The target is odorant-binding protein 5 from Microplitis.

Target sequence: MKNFVVIVILALYFTATTESLQEIMNTFQKARLEVRAPCLHLLSNETLTTLKTRRHLDNPEIRCFKACLMERQGYLKDNKIFIDEYEKLIDVNLKRIKELNMKFARACVNEAEKSENKCELAHNYNRCILHQTRKHYNQTAEENDENQNQHL

Starting binder sequence: MTEELREALTQSTVSEILEYAEKIDDGADAVAFLMETAVLHKEKGKSEESVEGIKDGAQQIILQELLA

In silico complex, binder last:
């Protein structure tokens, strides 16, 4: 028996406009590596390997790793989140979703800062952001369904 | 992407597409999926709101991968 399964996952993600998509993905992957590289020493090889295929992985190493990322990016210091520094990072990198993500951040900072240490703070902040994101997209879906059903 | 998957994604709402992307284990793969789906929706003449909603979802994942 021969395995003729070509790994088509990458081919399935290509489109007729692959030039601009390729550049976006290359830029993103380089940026992700550059941001993460100074903090990778906090992760065991086992956690590193698992994180590559489970982006929502949570363990004590990941919590401190996220705190390191937040500190190095300049918006976490002394168990406080500096919302103005966070806004500057979004403004430079991801302007299109800035207002939405500033709303999420403001909803999450005060509770996250009650944490006992920076690793727990980072965990609680990022968990709260995920919750706000999922809540928003559920509300958007409900509004779109209502608009589509405005017949009478 | 297979023709079957393309047809299913063409008929899917933005919410359904974003929910599927949440189940993708690698953040870069999730972003690539969403960007390819946005291009598909543009090619199929879906609304600008649909195309931009999918791109916004991709940008949201990019933010999560870079800032946390």
């Amino acid at each position: 028996m021969k395995n003729f399964v070509v790994i088509v996952i990458l081919a399935l993600y290509f489109t007729a406009t692959t030039e601009s998509l390729q550049e976006i993905m290359n830029t993103f992957q380089k940026a992700r590596l550059e941001v993460r590289a100074p903090c990778l020493h906090l992760l065991s090889n086992e956690t590193l390997t698992t994180l590559k295929t489970r982006r929502h992985l949570d363990n004590p190493e990941i919590r401190c790793f996220k705190a390191c990322l937040m500190e190095r990016q300049g918006y976490l210091k002394d168990n406080k989140i500096f919302i103005d520094e966070y806004e500057k990072l979004i403004d430079v990198n991801l302007k299109r979703i800035k207002e939405l993500n500033m709303k999420f951040a403001r909803a999450c900072v005060n509770e996250a800062e009650k944490s006992e240490n920076k690793c727990e703070l980072a965990h609680n902040y990022n968990r709260c952001i995920l919750h706000q994101t999922r809540k928003h997209y559920n509300q958007t879906a409900e509004e779109n369904d209502e608009n589509q059903n405005q017949h009478l | 992407m297979t023709e079957e998957l393309r047809e299913a994604l063409t008929q899917s709402t933005v919410s359904e597409i974003l929910e599927y992307a949440e189940k993708i284990d690698d953040g870069a793969d999730a972003v690539a999926f969403l960007m390819e789906t946005a291009v598909l929706h543009k090619e199929k003449g879906k609304s600008e709101e649909s195309v931009e909603g999918i791109k916004d979802g991709a940008q949201q994942i990019i933010l999560q991968e870079l800032l946390a």

All structures and outcomes described here were computed, and none was measured in an assay.

## Candidate 1

Gly27→Met, in the binder's third helix, was predicted to impair binding. The glycine had only grazed the target, whereas methionine lay against its Met25, Phe28, Arg32 and Arg55. Binder Ala28 and Val31 lost their contact with target Phe28, suggesting that the added bulk displaced useful packing. The starting design remained the current lead.

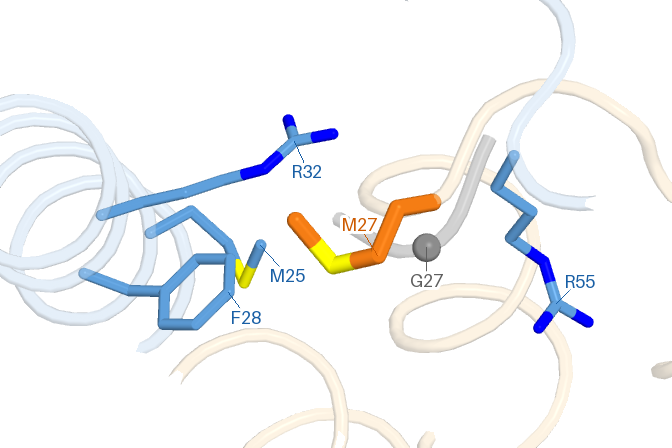
Gly27→Met beside target Met25, Phe28, Arg32 and Arg55, with the old residue gray, the new one orange and the target's residues blue. Only one of the repeated predictions is pictured each time, with dashes for its possible hydrogen bonds; the text goes by what most predictions agree on, which may be fewer bonds.

## Candidate 2

Next door, Ala28→Asn left predicted binding essentially unchanged. Alanine had rested on target Phe28 and Gln29, which the more polar asparagine only brushed. That looser contact apparently cost little, but the mutation was not kept.

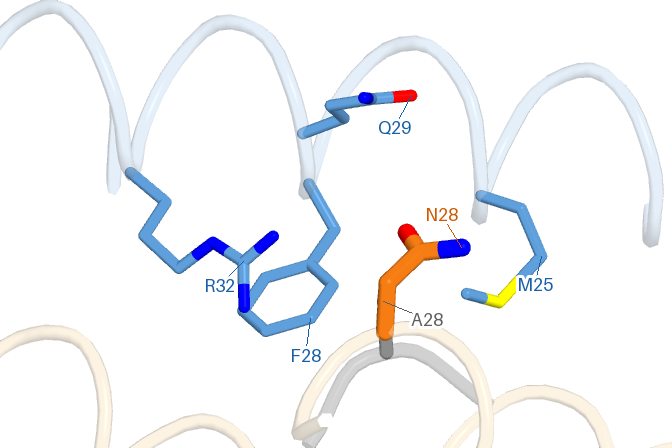
Ala28→Asn with target Met25, Phe28, Gln29 and Arg32.

## Candidate 3

With Phe33→Tyr/Ala68→Gln, predicted binding again stayed level. Neither aromatic residue at binder position 33 engaged the target steadily. At the C-terminus, where alanine had made only glancing contact, glutamine hydrogen-bonded to target Tyr86 and packed against Ile129. These additions brought no net benefit, and the pair was dropped.

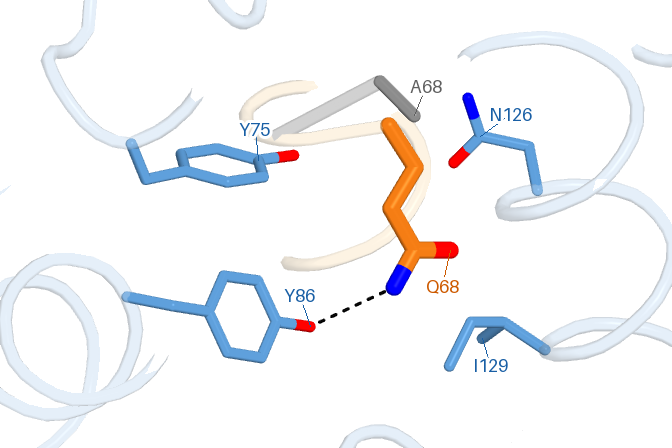
Ala68→Gln among target Tyr75, Tyr86, Asn126 and Ile129.

## Candidate 4

Thr13→Asn/Gln60→His was predicted to improve binding and became the current lead. Binder position 13, in a loop, made no steady contact before or after. In the fourth helix, histidine preserved the glutamine's contacts with target Asn101 and Thr133, added packing against Ile97 and Tyr137, and hydrogen-bonded to that tyrosine. A ring that both packs and hydrogen-bonds plausibly suits this mixed surface, although neither mutation was tried alone.

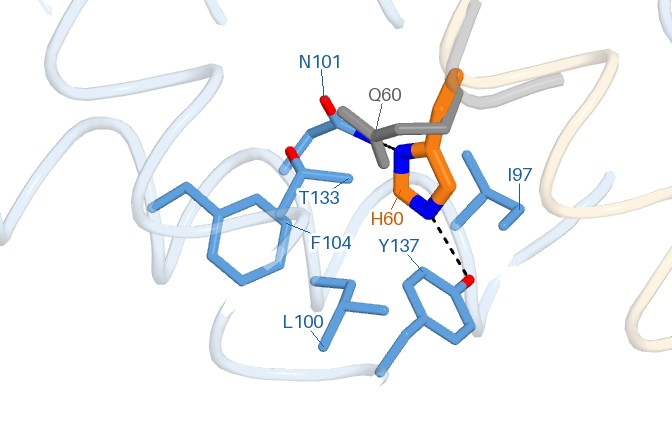
Gln60→His with target Ile97, Asn101, Thr133 and Tyr137.

## Candidate 5

Asp26→Trp/Leu63→His was predicted to impair binding severely and was discarded. The binder's loop aspartate had formed a salt bridge with target Arg32, and its leucine had packed against target Ile90. No reliable complex emerged, but losing the charge or putting a polar ring at a hydrophobic contact could each explain the result.

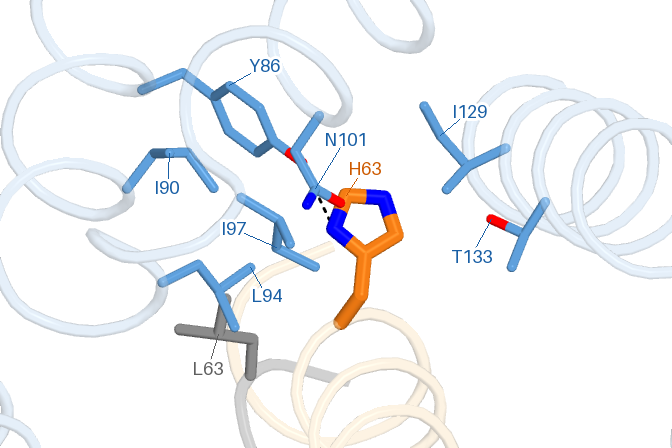
Leu63→His near target Tyr86, Ile90, Leu94 and Ile97.

## Candidate 6

Ala28→Val/Gln59→Asn/Leu67→Phe made little difference to predicted binding and was not adopted. Valine kept the alanine's contacts and also reached target Arg32. Asparagine still touched target Leu94, but exchanged Ile9 for Tyr13 and Ile97. Phenylalanine traded target Tyr86 and Leu89 for Gln73 and Asn93, while its backbone held the hydrogen bond to Tyr75, a bond that needs no particular side chain.

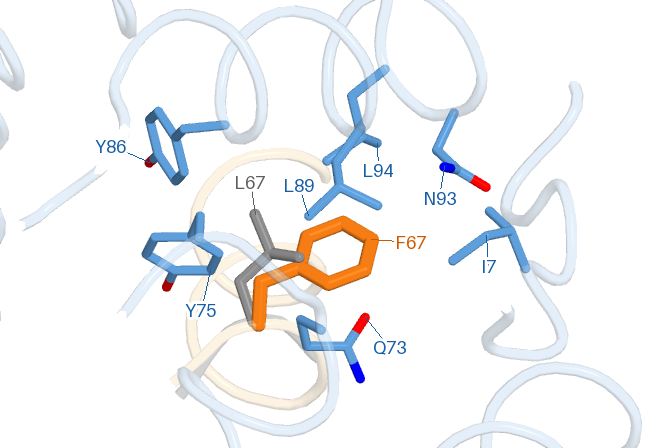
Leu67→Phe with target Gln73, Tyr75, Tyr86, Leu89 and Asn93.

## Candidate 7

On its own, Asp56→Val was predicted to impair binding, so the aspartate stayed. Valine in the fourth helix still packed against target Ile97 but could not replace the salt bridge to Arg96, and binder His60 also slipped off Ile97. The negative charge therefore seemed to matter here.

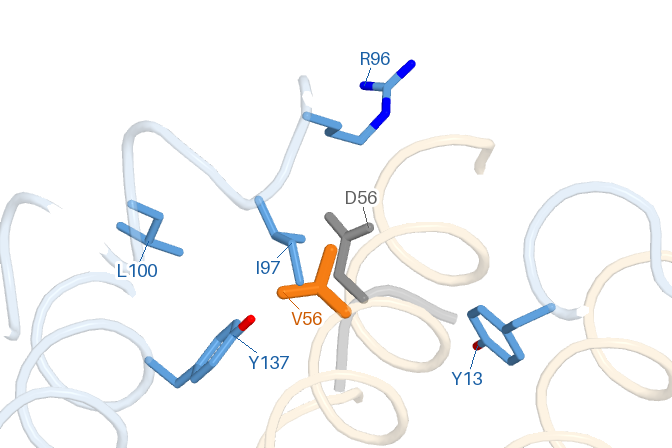
Asp56→Val beside target Arg96 and Ile97.

## Candidate 8

Glu22→Ile/Ile61→Arg neither helped nor hurt predicted binding appreciably and was set aside. In the second helix, isoleucine replaced a hydrogen bond to target His56 with packing on Thr133, Arg134 and Tyr137. Binder position 61 went from grazing target Arg55 to having no steady partner. Binder Ala21 and Ile24 lost their backbone hydrogen bonds to Arg55, so gains and losses may have cancelled.

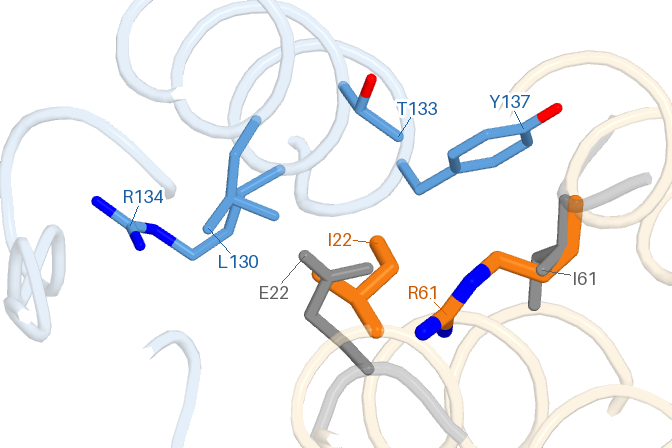
Glu22→Ile/Ile61→Arg, with the old binder laid onto the new pose, near target Leu130, Thr133, Arg134 and Tyr137.

## Candidate 9

Gln64→Ile/Glu65→Tyr, both in the fourth helix, was predicted to impair binding sharply and was rejected. Binder Gln64 had packed on target Leu130, while Glu65 had lain against Phe28 and formed salt bridges with Arg32 and Arg36. Losing that acid is a plausible cause, but the mutations came together and gave no trustworthy arrangement to inspect.

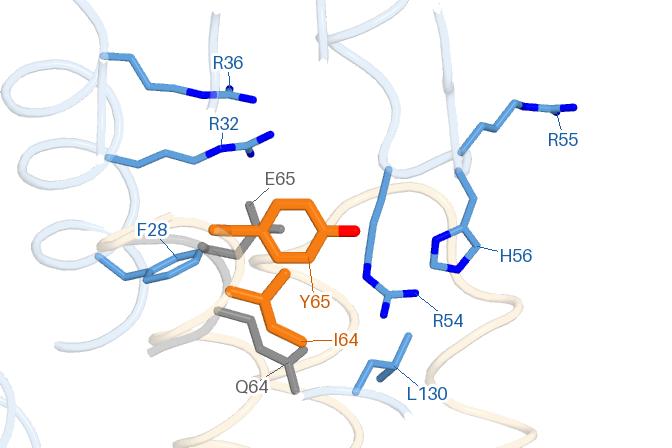
Gln64→Ile/Glu65→Tyr with target Phe28, Arg32, Arg36 and Leu130.

## Candidate 10

Ser15→Phe/Ile61→Asp was also predicted to impair binding greatly, leaving the current lead in place. Phenylalanine gave up the serine's hydrogen bond to target Asn138 and packed on Asn138 and Ala141 instead. Aspartate gained a salt bridge with target Arg55, while binder His60 lost contact with target Ile97. These shifts do not readily explain so large a setback.

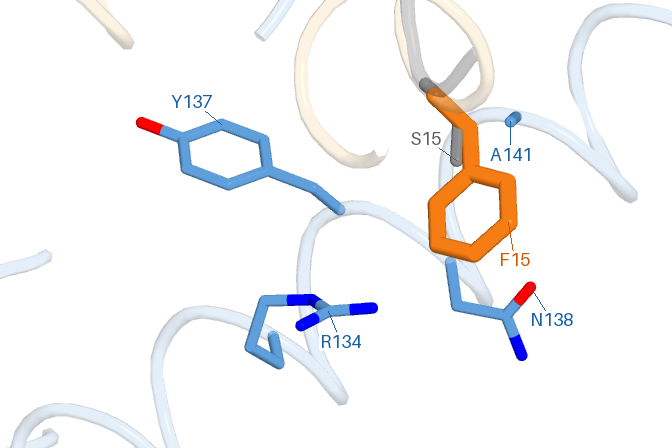
Ser15→Phe near target Tyr137, Asn138 and Ala141.

## Candidate 11

For Glu22→Ile/Leu66→Val, the prediction was much weaker binding, and the pair was discarded. Ile22 made the same contacts as in candidate 8, where it had been tolerated, so suspicion fell on the valine. Binder Leu66 had packed against target Phe28, Ala31 and Arg32. Valine kept the backbone hydrogen bond to Gln73 but packed only on Phe28, perhaps because it was too short to fill the space.

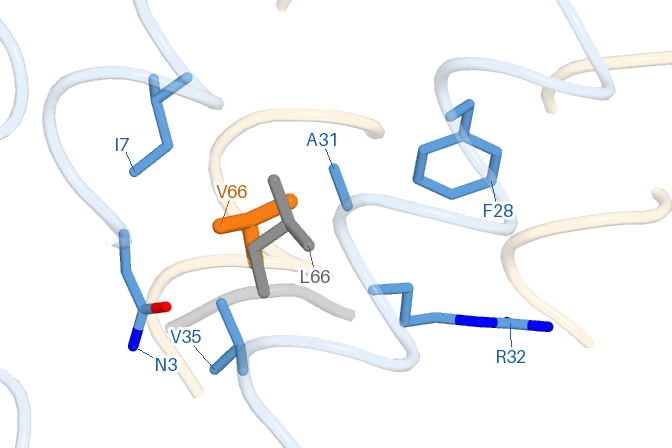
Leu66→Val with target Phe28, Ala31 and Arg32.

## Candidate 12

The single mutation Lys55→Ile was predicted to improve binding and was carried into the current lead. The lysine, in the binder's fourth helix, had scarcely reached target Leu12 and Tyr13, whereas isoleucine packed against Arg96. An arginine's aliphatic stem makes a reasonable hydrophobic partner, and removing a positive charge near it may also have helped.

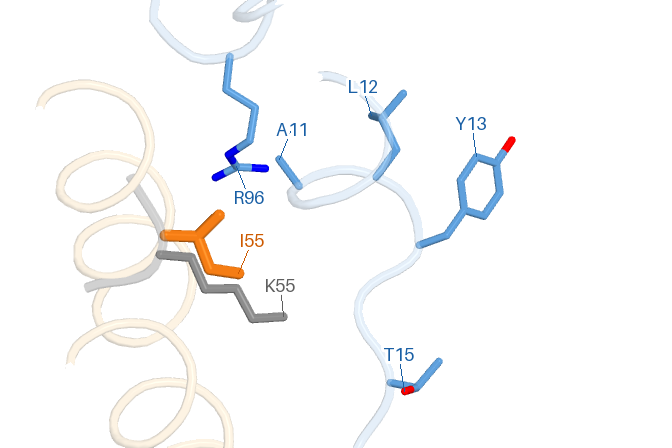
Lys55→Ile with target Leu12, Tyr13 and Arg96.

## Candidate 13

Ile24→Phe had no appreciable effect on predicted binding and was not retained. This binder loop residue hydrogen-bonded to target Arg55 through its backbone in both versions, which probably explains why the side chain mattered so little.

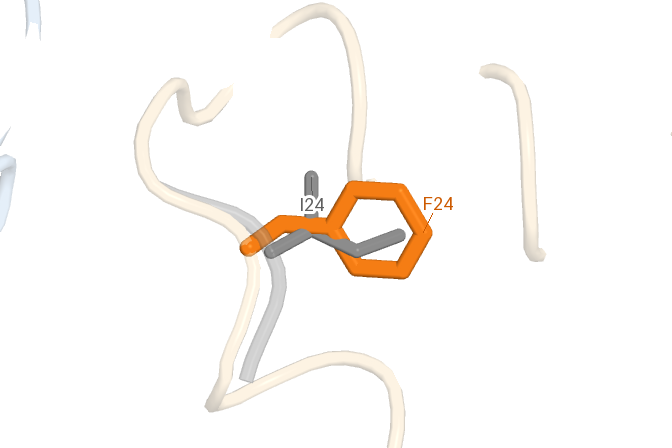
Ile24→Phe, with no target residue close enough to be drawn.

## Candidate 14

Glu22→Arg/Glu52→Tyr/Leu66→Asn was predicted to impair binding drastically, gave no dependable model of the complex, and was dropped. In the current lead, binder Glu22 paired with target Arg55 and Arg134, Glu52 lay against Arg96, and Leu66 packed on Ile7, Phe28 and Arg32. Reversing a charge beside arginines and making a hydrophobic contact polar both looked unfavorable, but the blame could not be apportioned.

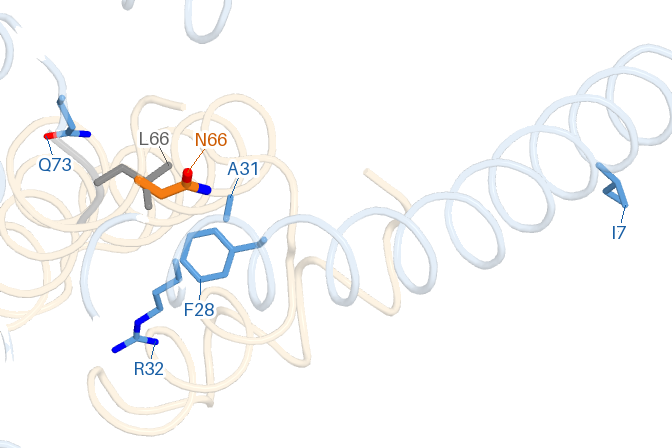
Leu66→Asn among target Ile7, Phe28, Ala31, Arg32 and Gln73.

## Candidate 15

Predicted binding held steady with Ala32→Arg/Glu52→Asp, which was not carried forward. The new arginine packed on target Met25, as alanine had. Aspartate kept the backbone hydrogen bond to target Arg96 and formed a salt bridge where glutamate had packed, with no evident net gain.

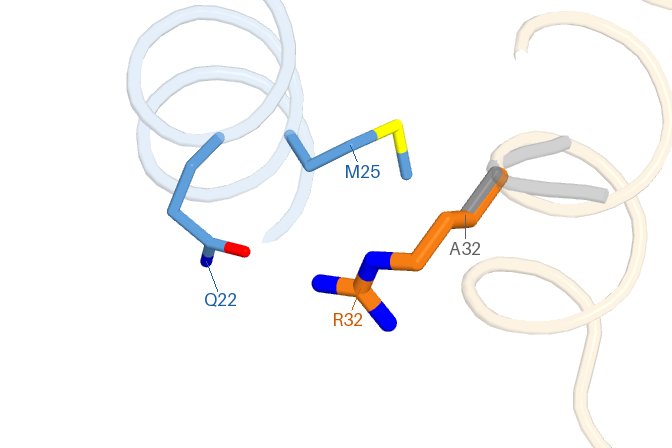
Ala32→Arg beside target Gln22 and Met25.

## Candidate 16

Gly27→Gln was predicted to impair binding heavily, and glycine stayed. It had only skimmed target Arg32 and Arg55, yet its replacement yielded no credible bound structure. Together with the earlier methionine, this suggested that the site has little room for a long side chain, or that the binder needs glycine's backbone freedom at the start of this helix.

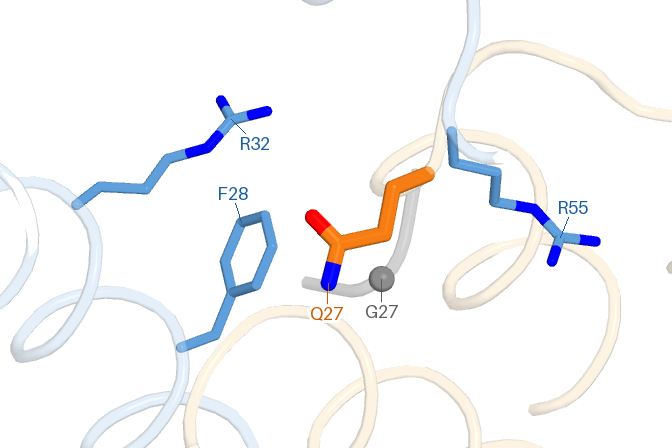
Gly27→Gln near target Phe28, Arg32 and Arg55.

## Candidate 17

Leu18→Met/Glu19→Gln/Gly57→Leu was predicted to improve binding and became the current lead. Methionine kept the leucine's contact with target Tyr137 and exchanged Gln139 for Arg134, while binder position 19 remained peripheral. Leu57 packed on Tyr137 where glycine had made no steady contact, and binder Val14 joined it. Fuller hydrophobic cover of that ring may explain the gain, though no mutation was isolated.

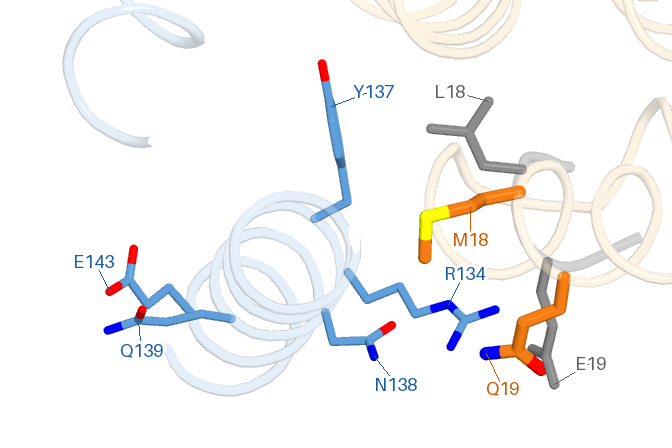
Leu18→Met/Glu19→Gln with target Arg134, Tyr137, Asn138 and Gln139.

## The best design

Candidate 17 was the best overall, combining Thr13→Asn/Leu18→Met/Glu19→Gln/Lys55→Ile/Gly57→Leu/Gln60→His. It was predicted to bind far better than the starting design, with a confidently modelled interface.

Final binder sequence: MTEELREALTQSNVSEIMQYAEKIDDGADAVAFLMETAVLHKEKGKSEESVEGIIDLAQHIILQELLA

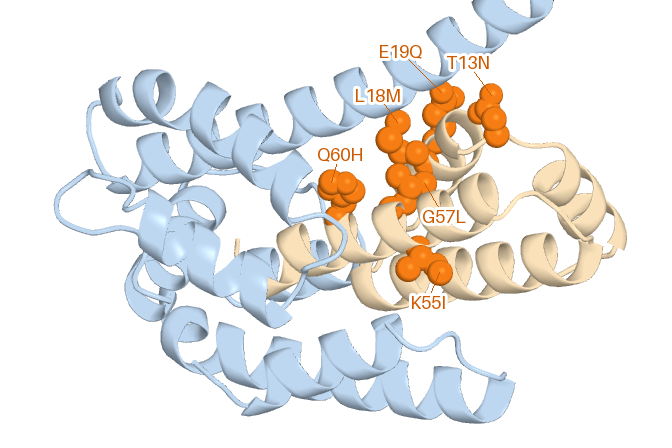
The whole final complex, with the target pale blue, the binder pale orange and the side chains that differ from the start as orange spheres.

## What the predictions favor

The predictions favor a binder whose fourth helix combines hydrophobic packing with well-placed acids. Binder Leu63 fitted against target Ile90, Leu94 and Ile97, while Val31, Ile62 and Leu66 gathered around target Phe28. Binder Asp56 and Ile55 supplied charge and packing at target Arg96, the best-supported preferences because each was tested alone. Binder Glu65 and Asp26 complemented the target's Arg32 and Arg36 patch.

Around target Tyr137, the favored designs had hydrophobic side chains at binder positions 14, 18 and 57 and a hydrogen-bonding histidine at 60. Backbone hydrogen bonds held binder residues 21, 24 and 25 to target Arg55, and residues 66 and 67 to target Gln73 and Tyr75.

The predictions argue against long side chains at binder position 27 and against removing the acid at 56. More tentatively, since these came in combinations, they disfavor polar replacements for Leu63 or Leu66, shortening Leu66, and losing Asp26 or Glu65.